# Antibody Fv design against an actinomycete acyl carrier protein

The starting design is an antibody Fv that sits against a helical face of its target, an acyl carrier protein from Actinomycetes. All structures and outcomes here are computed, and candidates are ranked by their predicted interfaces, with no affinity measured.

Target sequence: MKVDEELVRILVDDLDLDEAAVRPEHSLEDAGLDSLSIVELSVSLSSQLGVEISEEDLVSAATVGDIDRMVAERRGNGPTRP

Starting design: VH: QVQLQQSGPELEKPGASVKISCKASGYTSKRSVSNWVKQSHGKSLEWIGLIFPKTGLPSYNQKFRGKATLTVDKSSSTAYMDLLSLTSEDSAVYFCARMEGNSRSMAYWGSGTPVTVSS VL: DIELTQSPAIMSASPGEKVTMTCSASSSVSEVHWYQQKSGTSPKRWIYDTSNLASGVPGRFSGSGSGNSYSLTISSVEAEDDATYYCQQGYNLTATFGSGTKVEIK

Predicted structure:
């Protein structure tokens, strides 16, 4: 339903996206993500959240909600496995 | 419409460090990325890394990790590159270049900063 | 990492000749960009996003390609085209330049 608050902060504050456009059902284009912002998103996720999502995987997402799911999956699958 | 002004030539001894600057002036797009490129004499262009001016977050070519450090001063619209532990292999011209808008091409280039490391 | 191989490394041409140079990527890429560099100067963006001419670039230049193979063509070379041309890609959080094609005008 809602995009994770840390991801929203990156998208809105760091990438200067419009908060109203950052909704789970919106396409990457409708959210305002472009070629350079995808690079910046990948760097920000790694640097700030410790989440490794390749540029290739990010561009394959249909919606902001898909990106949110990718982030949640990688945080749940972190190196803390036994 | 964007101009990138780089600091002047450097002559250094092996083992020293150098800091190169790149000041942007003129109108830039909302989304821009500063890049650094090495060109040794008679050789091709080698990408060193990039830095996002707003956040100061860098990404490096793995070959240059530990050699180059990228920073920005947002208040002066200036990007910096520190080259550490210089050797003769670091002798080159170093360019700053900008990606802008929705393209990963480098639309604007600085004039280059020659760095010479004595043998 | 993606490597870009340019061919030929050096070519000679007479004014009026058609020349074509290639840029081959080790893995498929979405687009390639081209830069012109004259001796002692900075590179200039020449062609971007595969086929778009940068501002001020003469219409005798064109770019094409997809996937692993891209080319720059000069339909009728002129003396001012004497330069080195580099291709570049910018995906996978890296930028990669080709080795360059030096065009010498006789």
């Amino acid at each position: 339903m809602k995009v994770d608050e840390e991801l929203v902060r990156i998208l809105v504050d760091d990438l200067d996206l419009d908060e109203a456009a950052v909704r789970p059902e919106h396409s990457l284009e409708d959210a305002g993500l472009d070629s350079l912002s995808i690079v910046e998103l990948s760097v920000s996720l790694s640097s700030q959240l410790g989440v490794e999502i390749s540029e290739e995987d990010l561009v394959s997402a249909a919606t902001v909600g898909d990106i949110d799911r990718m982030v949640a999956e990688r945080r749940g699958n972190g190196p803390t496995r036994p | 419409q964007v101009q990138l002004q780089q600091s002047g030539p450097e002559l250094e001894k092996p083992g020293a460090s150098v800091k190169i600057s790149c000041k942007a002036s003129g109108y830039t797009s909302k989304r821009s990325v500063s890049n650094w490129v090495k060109q040794s004499h008679g050789k091709s262009l080698e990408w060193i890394g990039l830095i996002f001016p707003k956040t100061g977050l860098p990404s490096y070519n793995q070959k240059f990790r530990g050699k180059a450090t990228l920073t920005v001063d947002k208040s002066s619209s200036t990007a910096y590159m520190d080259l550490l532990s210089l050797t003769s292999e670091d002798s080159a011209v170093y360019f700053c270049a900008r990606m802008e808008g929705n393209s990963r091409s480098m639309a604007y280039w600085g004039s280059g900063t020659p760095v010479t490391v004595s043998s | 990492d993606i490597e870009l191989t340019q061919s030929p490394a050096i070519m000679s041409a007479s004014p009026g000749e058609k020349v074509t140079m290639t840029c081959s990527a080790s893995s498929s890429v979405s687009e390639v960009h081209w830069y012109q560099q004259k001796s002692g100067t900075s590179p200039k963006r020449w062609i971007y996003d595969t086929s778009n001419l940068a501002s001020g670039v003469p219409g005798r230049f064109s770019g094409s390609g997809s996937g692993n193979s891209y080319s720059l063509t000069i339909s009728s070379v002129e003396a001012e085209d004497d330069a080195t041309y580099y291709c570049q890609q910018g995906y996978n959080l890296t930028a990669t330049f080709g080795s360059g094609t030096k065009v010498e005008i006789k």

Residues are numbered sequentially along each chain, without an antibody numbering scheme.

The target presents a hydrophobic patch, Leu36, Val39 and Val43, bordered by acidic residues. Heavy-chain Val33, Phe52, Leu57 and Met99 cover the patch, along with light-chain Leu93. Around it, heavy-chain Arg31 forms salt bridges with target Asp34 and Glu40, heavy-chain Lys54 with target Asp16, and heavy-chain Arg104 with target Glu55. Each candidate is made from the running best and compared with it.

## 1. Heavy-chain Arg104 to Tyr

Besides pairing with target Glu55, this CDR-H3 arginine hydrogen-bonds to the side chain and backbone of target Ser35. With tyrosine, the candidate ranks far worse. The ring lies against target Ser35, Leu36 and Val39, and a neutral hydrogen bond to Glu55 replaces the salt bridge. The added contact apparently cannot make up for the lost charge or the rigid bulk.

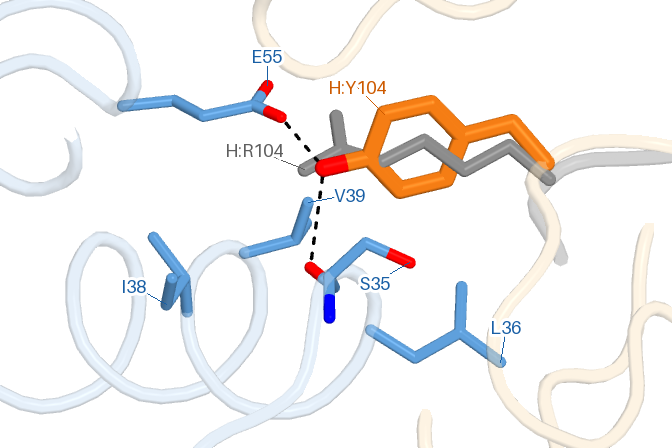
Heavy-chain Arg104 to Tyr near target Ser35, Leu36, Val39 and Glu55, with the old side chain gray, the new one orange and the target's residues blue. Only one of the repeated predictions is pictured each time, with dashes for its possible hydrogen bonds; a bond that most other predictions lack is treated as absent in the text.

## 2. Light-chain Leu93 to Lys

In CDR-L3, Leu93 rests against target Val39 and Ser42, and its backbone hydrogen-bonds to target Glu55. The edit is expected to help, and this candidate becomes the running best. Lysine keeps the backbone bond, lies along target Ser42 and Val43, and reaches target Glu52 with a new salt bridge. It probably suits the spot because its hydrocarbon stem covers the helix while its charged tip meets an acidic loop.

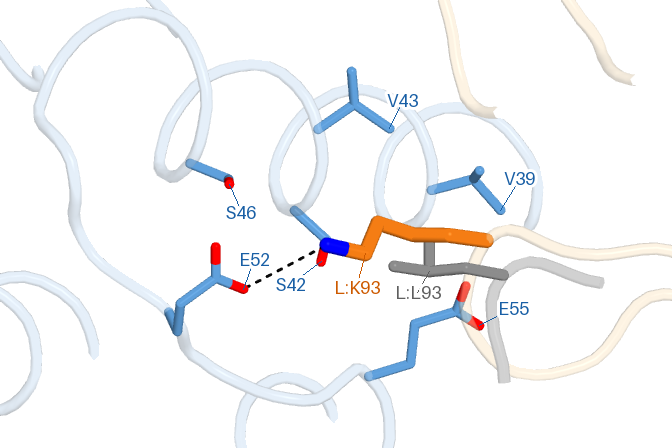
Light-chain Leu93 to Lys among target Val39, Ser42, Val43, Glu52 and Glu55.

## 3. Heavy-chain Phe52 to His

Phe52, in CDR-H2, covers target Val39, Glu40 and Val43. Histidine ranks far worse. The complex cannot be modelled reliably, so there are no new contacts to read. A smaller, more polar ring is plausibly a poor partner for the valines.

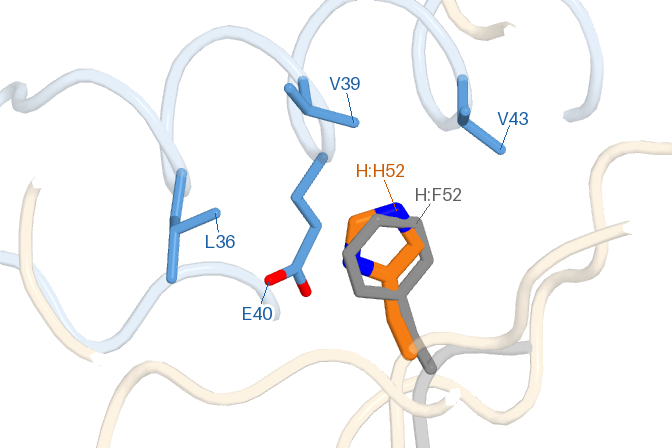
Heavy-chain Phe52 to His beside target Leu36, Val39, Glu40 and Val43.

## 4. Heavy-chain Phe52 to Trp

The same phenylalanine over target Val39, Glu40 and Val43 now becomes a larger aromatic residue. This edit is expected to hurt badly. Tryptophan gains target Leu36 but gives up Val43, and heavy-chain Val33 loses its own contact with Leu36. The bigger ring seems to disturb the packing around it.

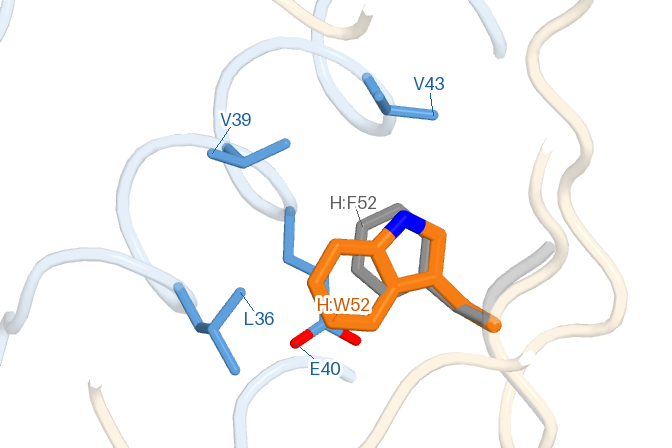
Heavy-chain Phe52 to Trp with target Leu36, Val39, Glu40 and Val43.

## 5. Heavy-chain Gly101 to Trp and light-chain Tyr91 to Leu

Heavy-chain Gly101, in CDR-H3, only grazes target Leu36, while light-chain Tyr91, in CDR-L3, brushes target Glu55 and Glu56. Together the edits rank worse. The tryptophan makes only faint contact with target Asp34 and Leu36, and the leucine with Glu55. These contacts do not explain the drop or show which edit causes it.

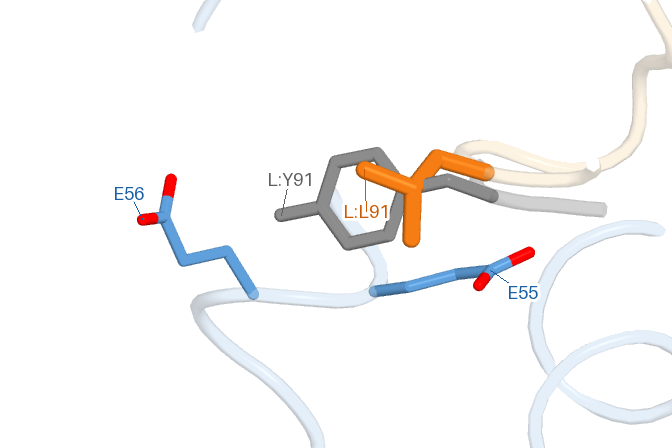
Light-chain Tyr91 to Leu near target Glu55 and Glu56.

## 6. Heavy-chain Pro58 to Leu

Pro58 sits in CDR-H2, just within reach of target Val43. The leucine version ranks worse. Its contact with Val43 is equally marginal, so the interface offers no explanation. Proline restricts the backbone and may help hold this loop in shape.

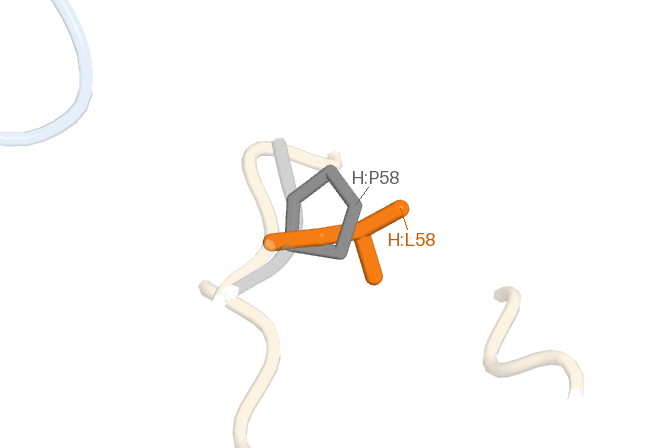
Heavy-chain Pro58 to Leu, with no target residue close enough to be drawn.

## 7. Heavy-chain Arg104 to Phe

In the running best, Arg104 touches target Val39 as well as bonding to Ser35 and Glu55. Phenylalanine is expected to hurt. It lies against target Ser35, Leu36 and Val39 but makes none of arginine's polar bonds, and heavy-chain Arg31 loses its salt bridge with target Glu40. As with tyrosine, an aromatic ring appears to be a poor trade here.

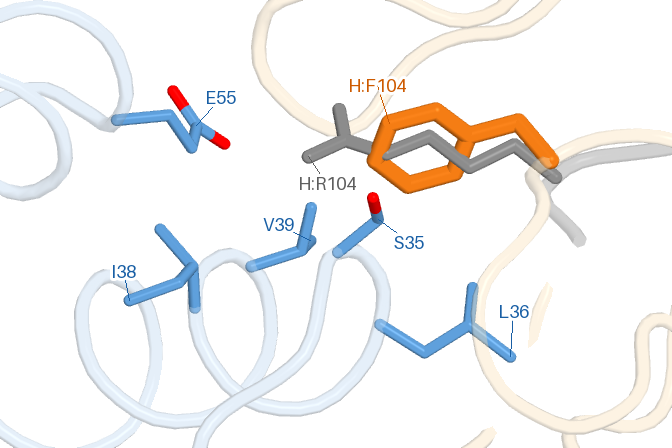
Heavy-chain Arg104 to Phe beside target Ser35, Leu36, Val39 and Glu55.

## 8. Heavy-chain Gly101 to Lys and Arg104 to Leu

Both edits fall in CDR-H3, where Gly101 skims target Leu36 and Arg104 engages target Ser35, Val39 and Glu55. The candidate ranks better, and both edits carry forward.

Leu104 gives up the polar bonds and settles against target Ser35, Leu36 and Val39, while Lys101 only brushes target Asp34 and Leu36. Heavy-chain Arg31 shifts away from target Asp34 and Leu36 and pairs with Asp16. The arginine's salt bridge is evidently dispensable in this combination. Leucine may fit the patch more easily than a ring, and lysine may restore positive charge near the acidic surface, but neither edit can be credited separately.

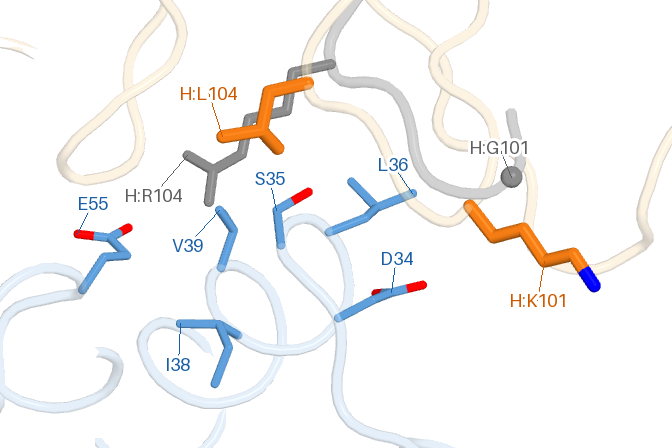
Heavy-chain Gly101 to Lys and Arg104 to Leu near target Asp34, Ser35, Leu36, Val39 and Glu55.

## 9. Heavy-chain Phe52 to Leu

Phe52 still spans target Val39, Glu40 and Val43, and this edit swaps its ring for a branched aliphatic group. The result ranks worse. Leucine keeps target Glu40 and Val43 but misses Val39. Heavy-chain Leu104 also loses target Leu36, and heavy-chain Arg31 loses its bridge to Asp16. Taken with histidine and tryptophan, this suggests that the site needs phenylalanine's shape as well as its nonpolar character.

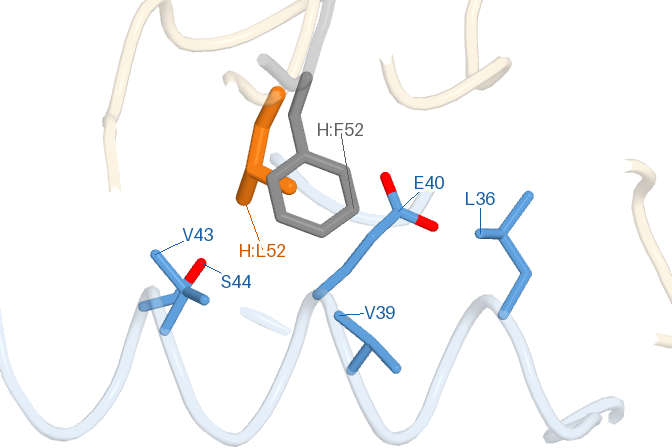
Heavy-chain Phe52 to Leu with target Val39, Glu40 and Val43.

## 10. Light-chain Tyr91 to Ser

In the running best, Tyr91 leans on target Glu56 and hydrogen-bonds to its backbone. With serine the design ranks better, making it the new running best. Ser91 loses the Glu56 contacts and only grazes target Glu55, so direct contacts do not account for the gain. A small side chain may leave the neighboring loops more room to settle.

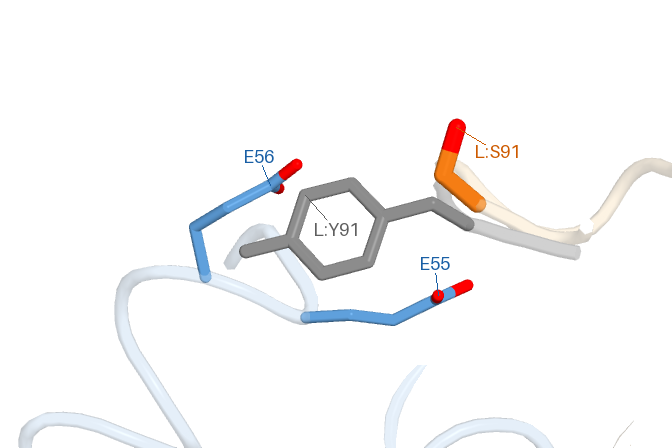
Light-chain Tyr91 to Ser near target Glu55 and Glu56.

## 11. Heavy-chain Arg31 to Trp and Phe52 to Tyr

Arg31, in CDR-H1, now hydrogen-bonds to the backbone of target Asp14, touches Leu15 and forms salt bridges with Asp16 and Glu40. Phe52 covers target Val39, Glu40 and Val43. The pair ranks far worse, and the predicted placement on the target becomes uncertain. Removing a charge from an acidic region and adding a hydroxyl at the hydrophobic patch could each be responsible.

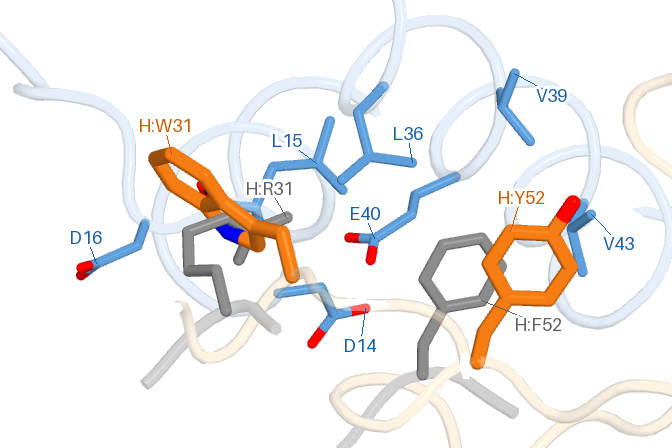
Heavy-chain Arg31 to Trp and Phe52 to Tyr among target Asp14, Leu15, Asp16, Val39, Glu40 and Val43.

## 12. Heavy-chain Leu57 to Thr and light-chain Ser91 to His

Heavy-chain Leu57, in CDR-H2, lies along target Val43, Ser44, Ser47 and Gln48, while light-chain Ser91 hardly reaches target Glu55. These edits are expected to hurt considerably. Threonine retains only Val43, and histidine stays as peripheral as serine. Heavy-chain Arg31 also leaves target Leu15, Asp16 and Glu40 for Asp34. Reduced coverage of the helix is a likely cause, though renewed bulk at light-chain position 91 may contribute.

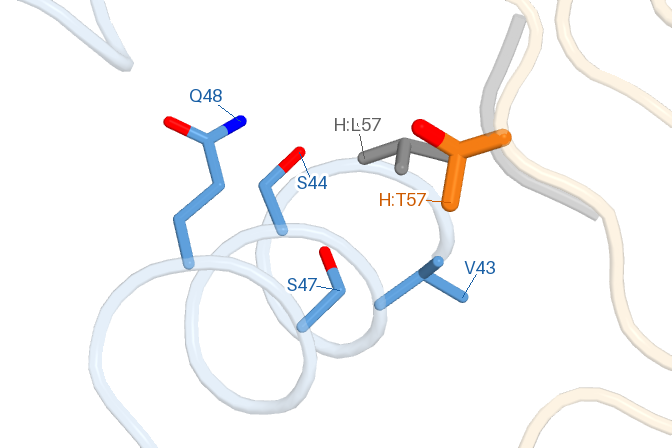
Heavy-chain Leu57 to Thr beside target Val43, Ser44, Ser47 and Gln48.

## 13. Heavy-chain Ser32 to Tyr

Ser32, in CDR-H1, has no consistent contact with the target. Tyrosine here ranks worse. It finds no steady partner either, while heavy-chain Arg31 loses its salt bridge with target Asp16 and heavy-chain Asn102 its backbone bond to target Asp34. The cost is probably indirect, with the ring nudging nearby loops.

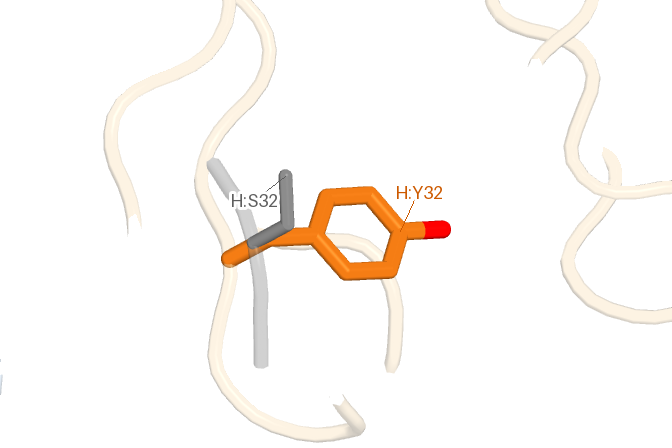
Heavy-chain Ser32 to Tyr, with no target residue near enough to be shown.

## 14. Heavy-chain Val33 to Ala

Val33, also in CDR-H1, sits against target Leu36. The alanine candidate ranks about the same, and the running best keeps valine. Alanine scarcely reaches Leu36, and heavy-chain Arg31 loses its bridge to target Asp16. However, heavy-chain Phe52 picks up Leu36 and heavy-chain Leu104 gains target Ser35, which may compensate.

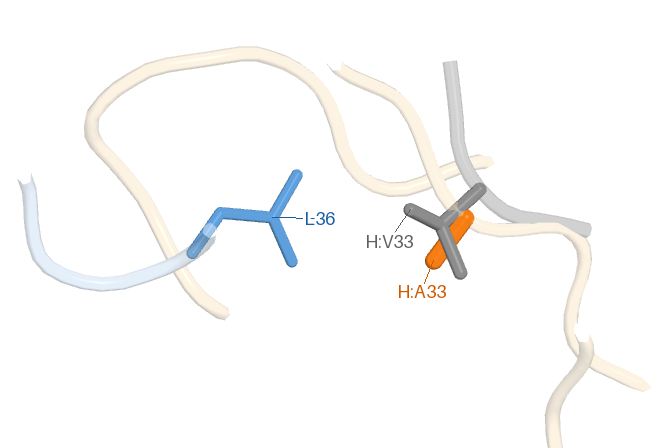
Heavy-chain Val33 to Ala next to target Leu36.

## 15. Heavy-chain Lys101 to Gly and light-chain Lys93 to Gln

Heavy-chain Lys101 skims target Asp34 and Leu36. Light-chain Lys93 lies along target Ser42 and Val43, pairs with Glu52 and bonds through its backbone to Glu55. Without these lysines, the candidate ranks far worse.

Glutamine keeps the packing and the backbone bond and adds hydrogen bonds to target Ser42, but the Glu52 salt bridge is gone. Glycine remains marginal, and heavy-chain Arg31 moves from target Leu15 and Asp16 toward Leu36 and Ser37. Losing positive charge against an acidic target is the likely problem, though the share of each edit is unknown.

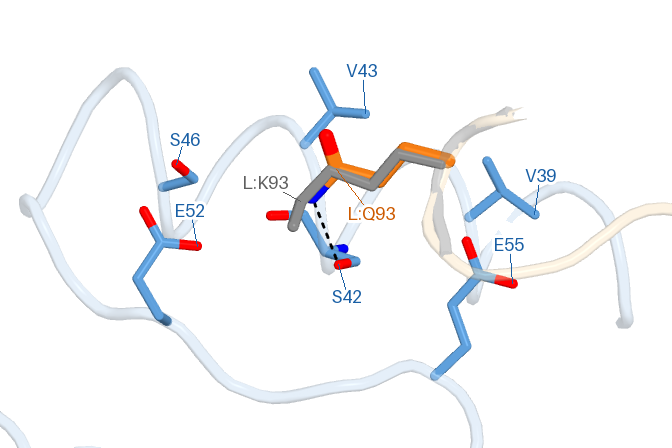
Light-chain Lys93 to Gln among target Ser42, Val43, Glu52 and Glu55.

## 16. Heavy-chain Met106 to Leu

Met106, in CDR-H3, makes no lasting contact with the target. This edit is expected to hurt. Leucine stays out of contact too, and the only change, heavy-chain Leu104 gaining target Ser35, does not explain the result. Methionine's flexible side chain may support the loop better from within the antibody.

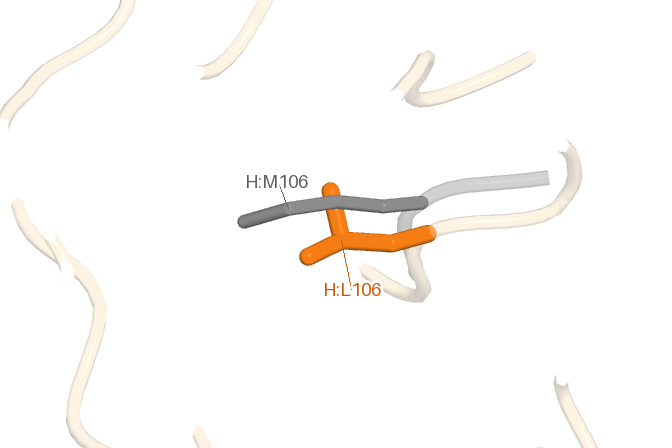
Heavy-chain Met106 to Leu, with no target residue within drawing range.

## 17. Light-chain Lys93 to Tyr

Here the lysine that contacts target Ser42, Val43, Glu52 and Glu55 is edited alone. Tyrosine ranks far worse. It still covers Ser42 and Val43, and it hydrogen-bonds to Ser42 and the backbone of target Ile53, but the Glu52 salt bridge and the Glu55 backbone bond disappear. Heavy-chain Arg31 and Asn102 also lose their bonds to target Asp16 and Asp34, respectively. Together with the leucine and glutamine results, this points to a preference for a long, positively charged side chain.

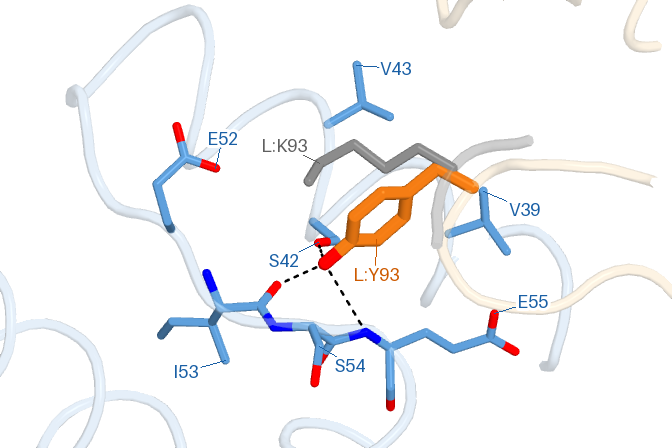
Light-chain Lys93 to Tyr near target Ser42, Val43, Glu52, Ile53 and Glu55.

## The final design

The overall best is candidate 10, which carries heavy-chain Gly101 to Lys and Arg104 to Leu, and light-chain Tyr91 to Ser and Leu93 to Lys. It ranks far better than the starting design, and its interface is predicted with confidence.

Final design: VH: QVQLQQSGPELEKPGASVKISCKASGYTSKRSVSNWVKQSHGKSLEWIGLIFPKTGLPSYNQKFRGKATLTVDKSSSTAYMDLLSLTSEDSAVYFCARMEKNSLSMAYWGSGTPVTVSS VL: DIELTQSPAIMSASPGEKVTMTCSASSSVSEVHWYQQKSGTSPKRWIYDTSNLASGVPGRFSGSGSGNSYSLTISSVEAEDDATYYCQQGSNKTATFGSGTKVEIK

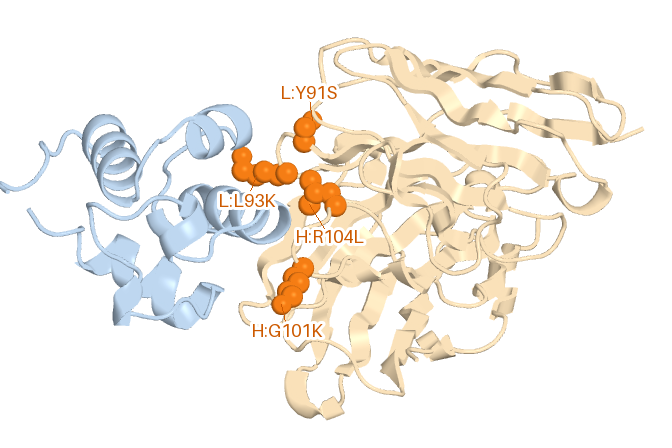
The whole final complex, with the target pale blue, the binder pale orange and the side chains that differ from the start as orange spheres.

## What this target wants from a binder

The predictions favor closely fitted nonpolar side chains over target Leu36, Val39 and Val43. Heavy-chain position 52 prefers phenylalanine to every alternative tried. Leucine suits heavy-chain positions 57 and 104, although the evidence for each comes from paired edits. Heavy-chain Met99 and Val33 also cover target Leu36, and the valine can shrink to alanine with little predicted effect.

Around that patch, the predictions favor long, positively charged side chains. The clearest case is light-chain Lys93, which reaches target Glu52. Heavy-chain Arg31 pairs with target Asp16 and Glu40, heavy-chain Lys54 pairs with Asp16 but is never edited, and heavy-chain Lys101 may add useful charge. Backbone hydrogen bonds complete the interface, from heavy-chain Asn102 and Ser103 around target Asp34 and Ser35, and from light-chain Asn92 and Lys93 to target Glu55.

The predictions also favor a small residue at light-chain position 91 and keeping heavy-chain Ser32, Pro58 and Met106, even though these make little or no contact. They argue against aromatic rings at heavy-chain positions 32 and 104 and light-chain position 93, and against trading the Glu52 salt bridge for neutral hydrogen bonds.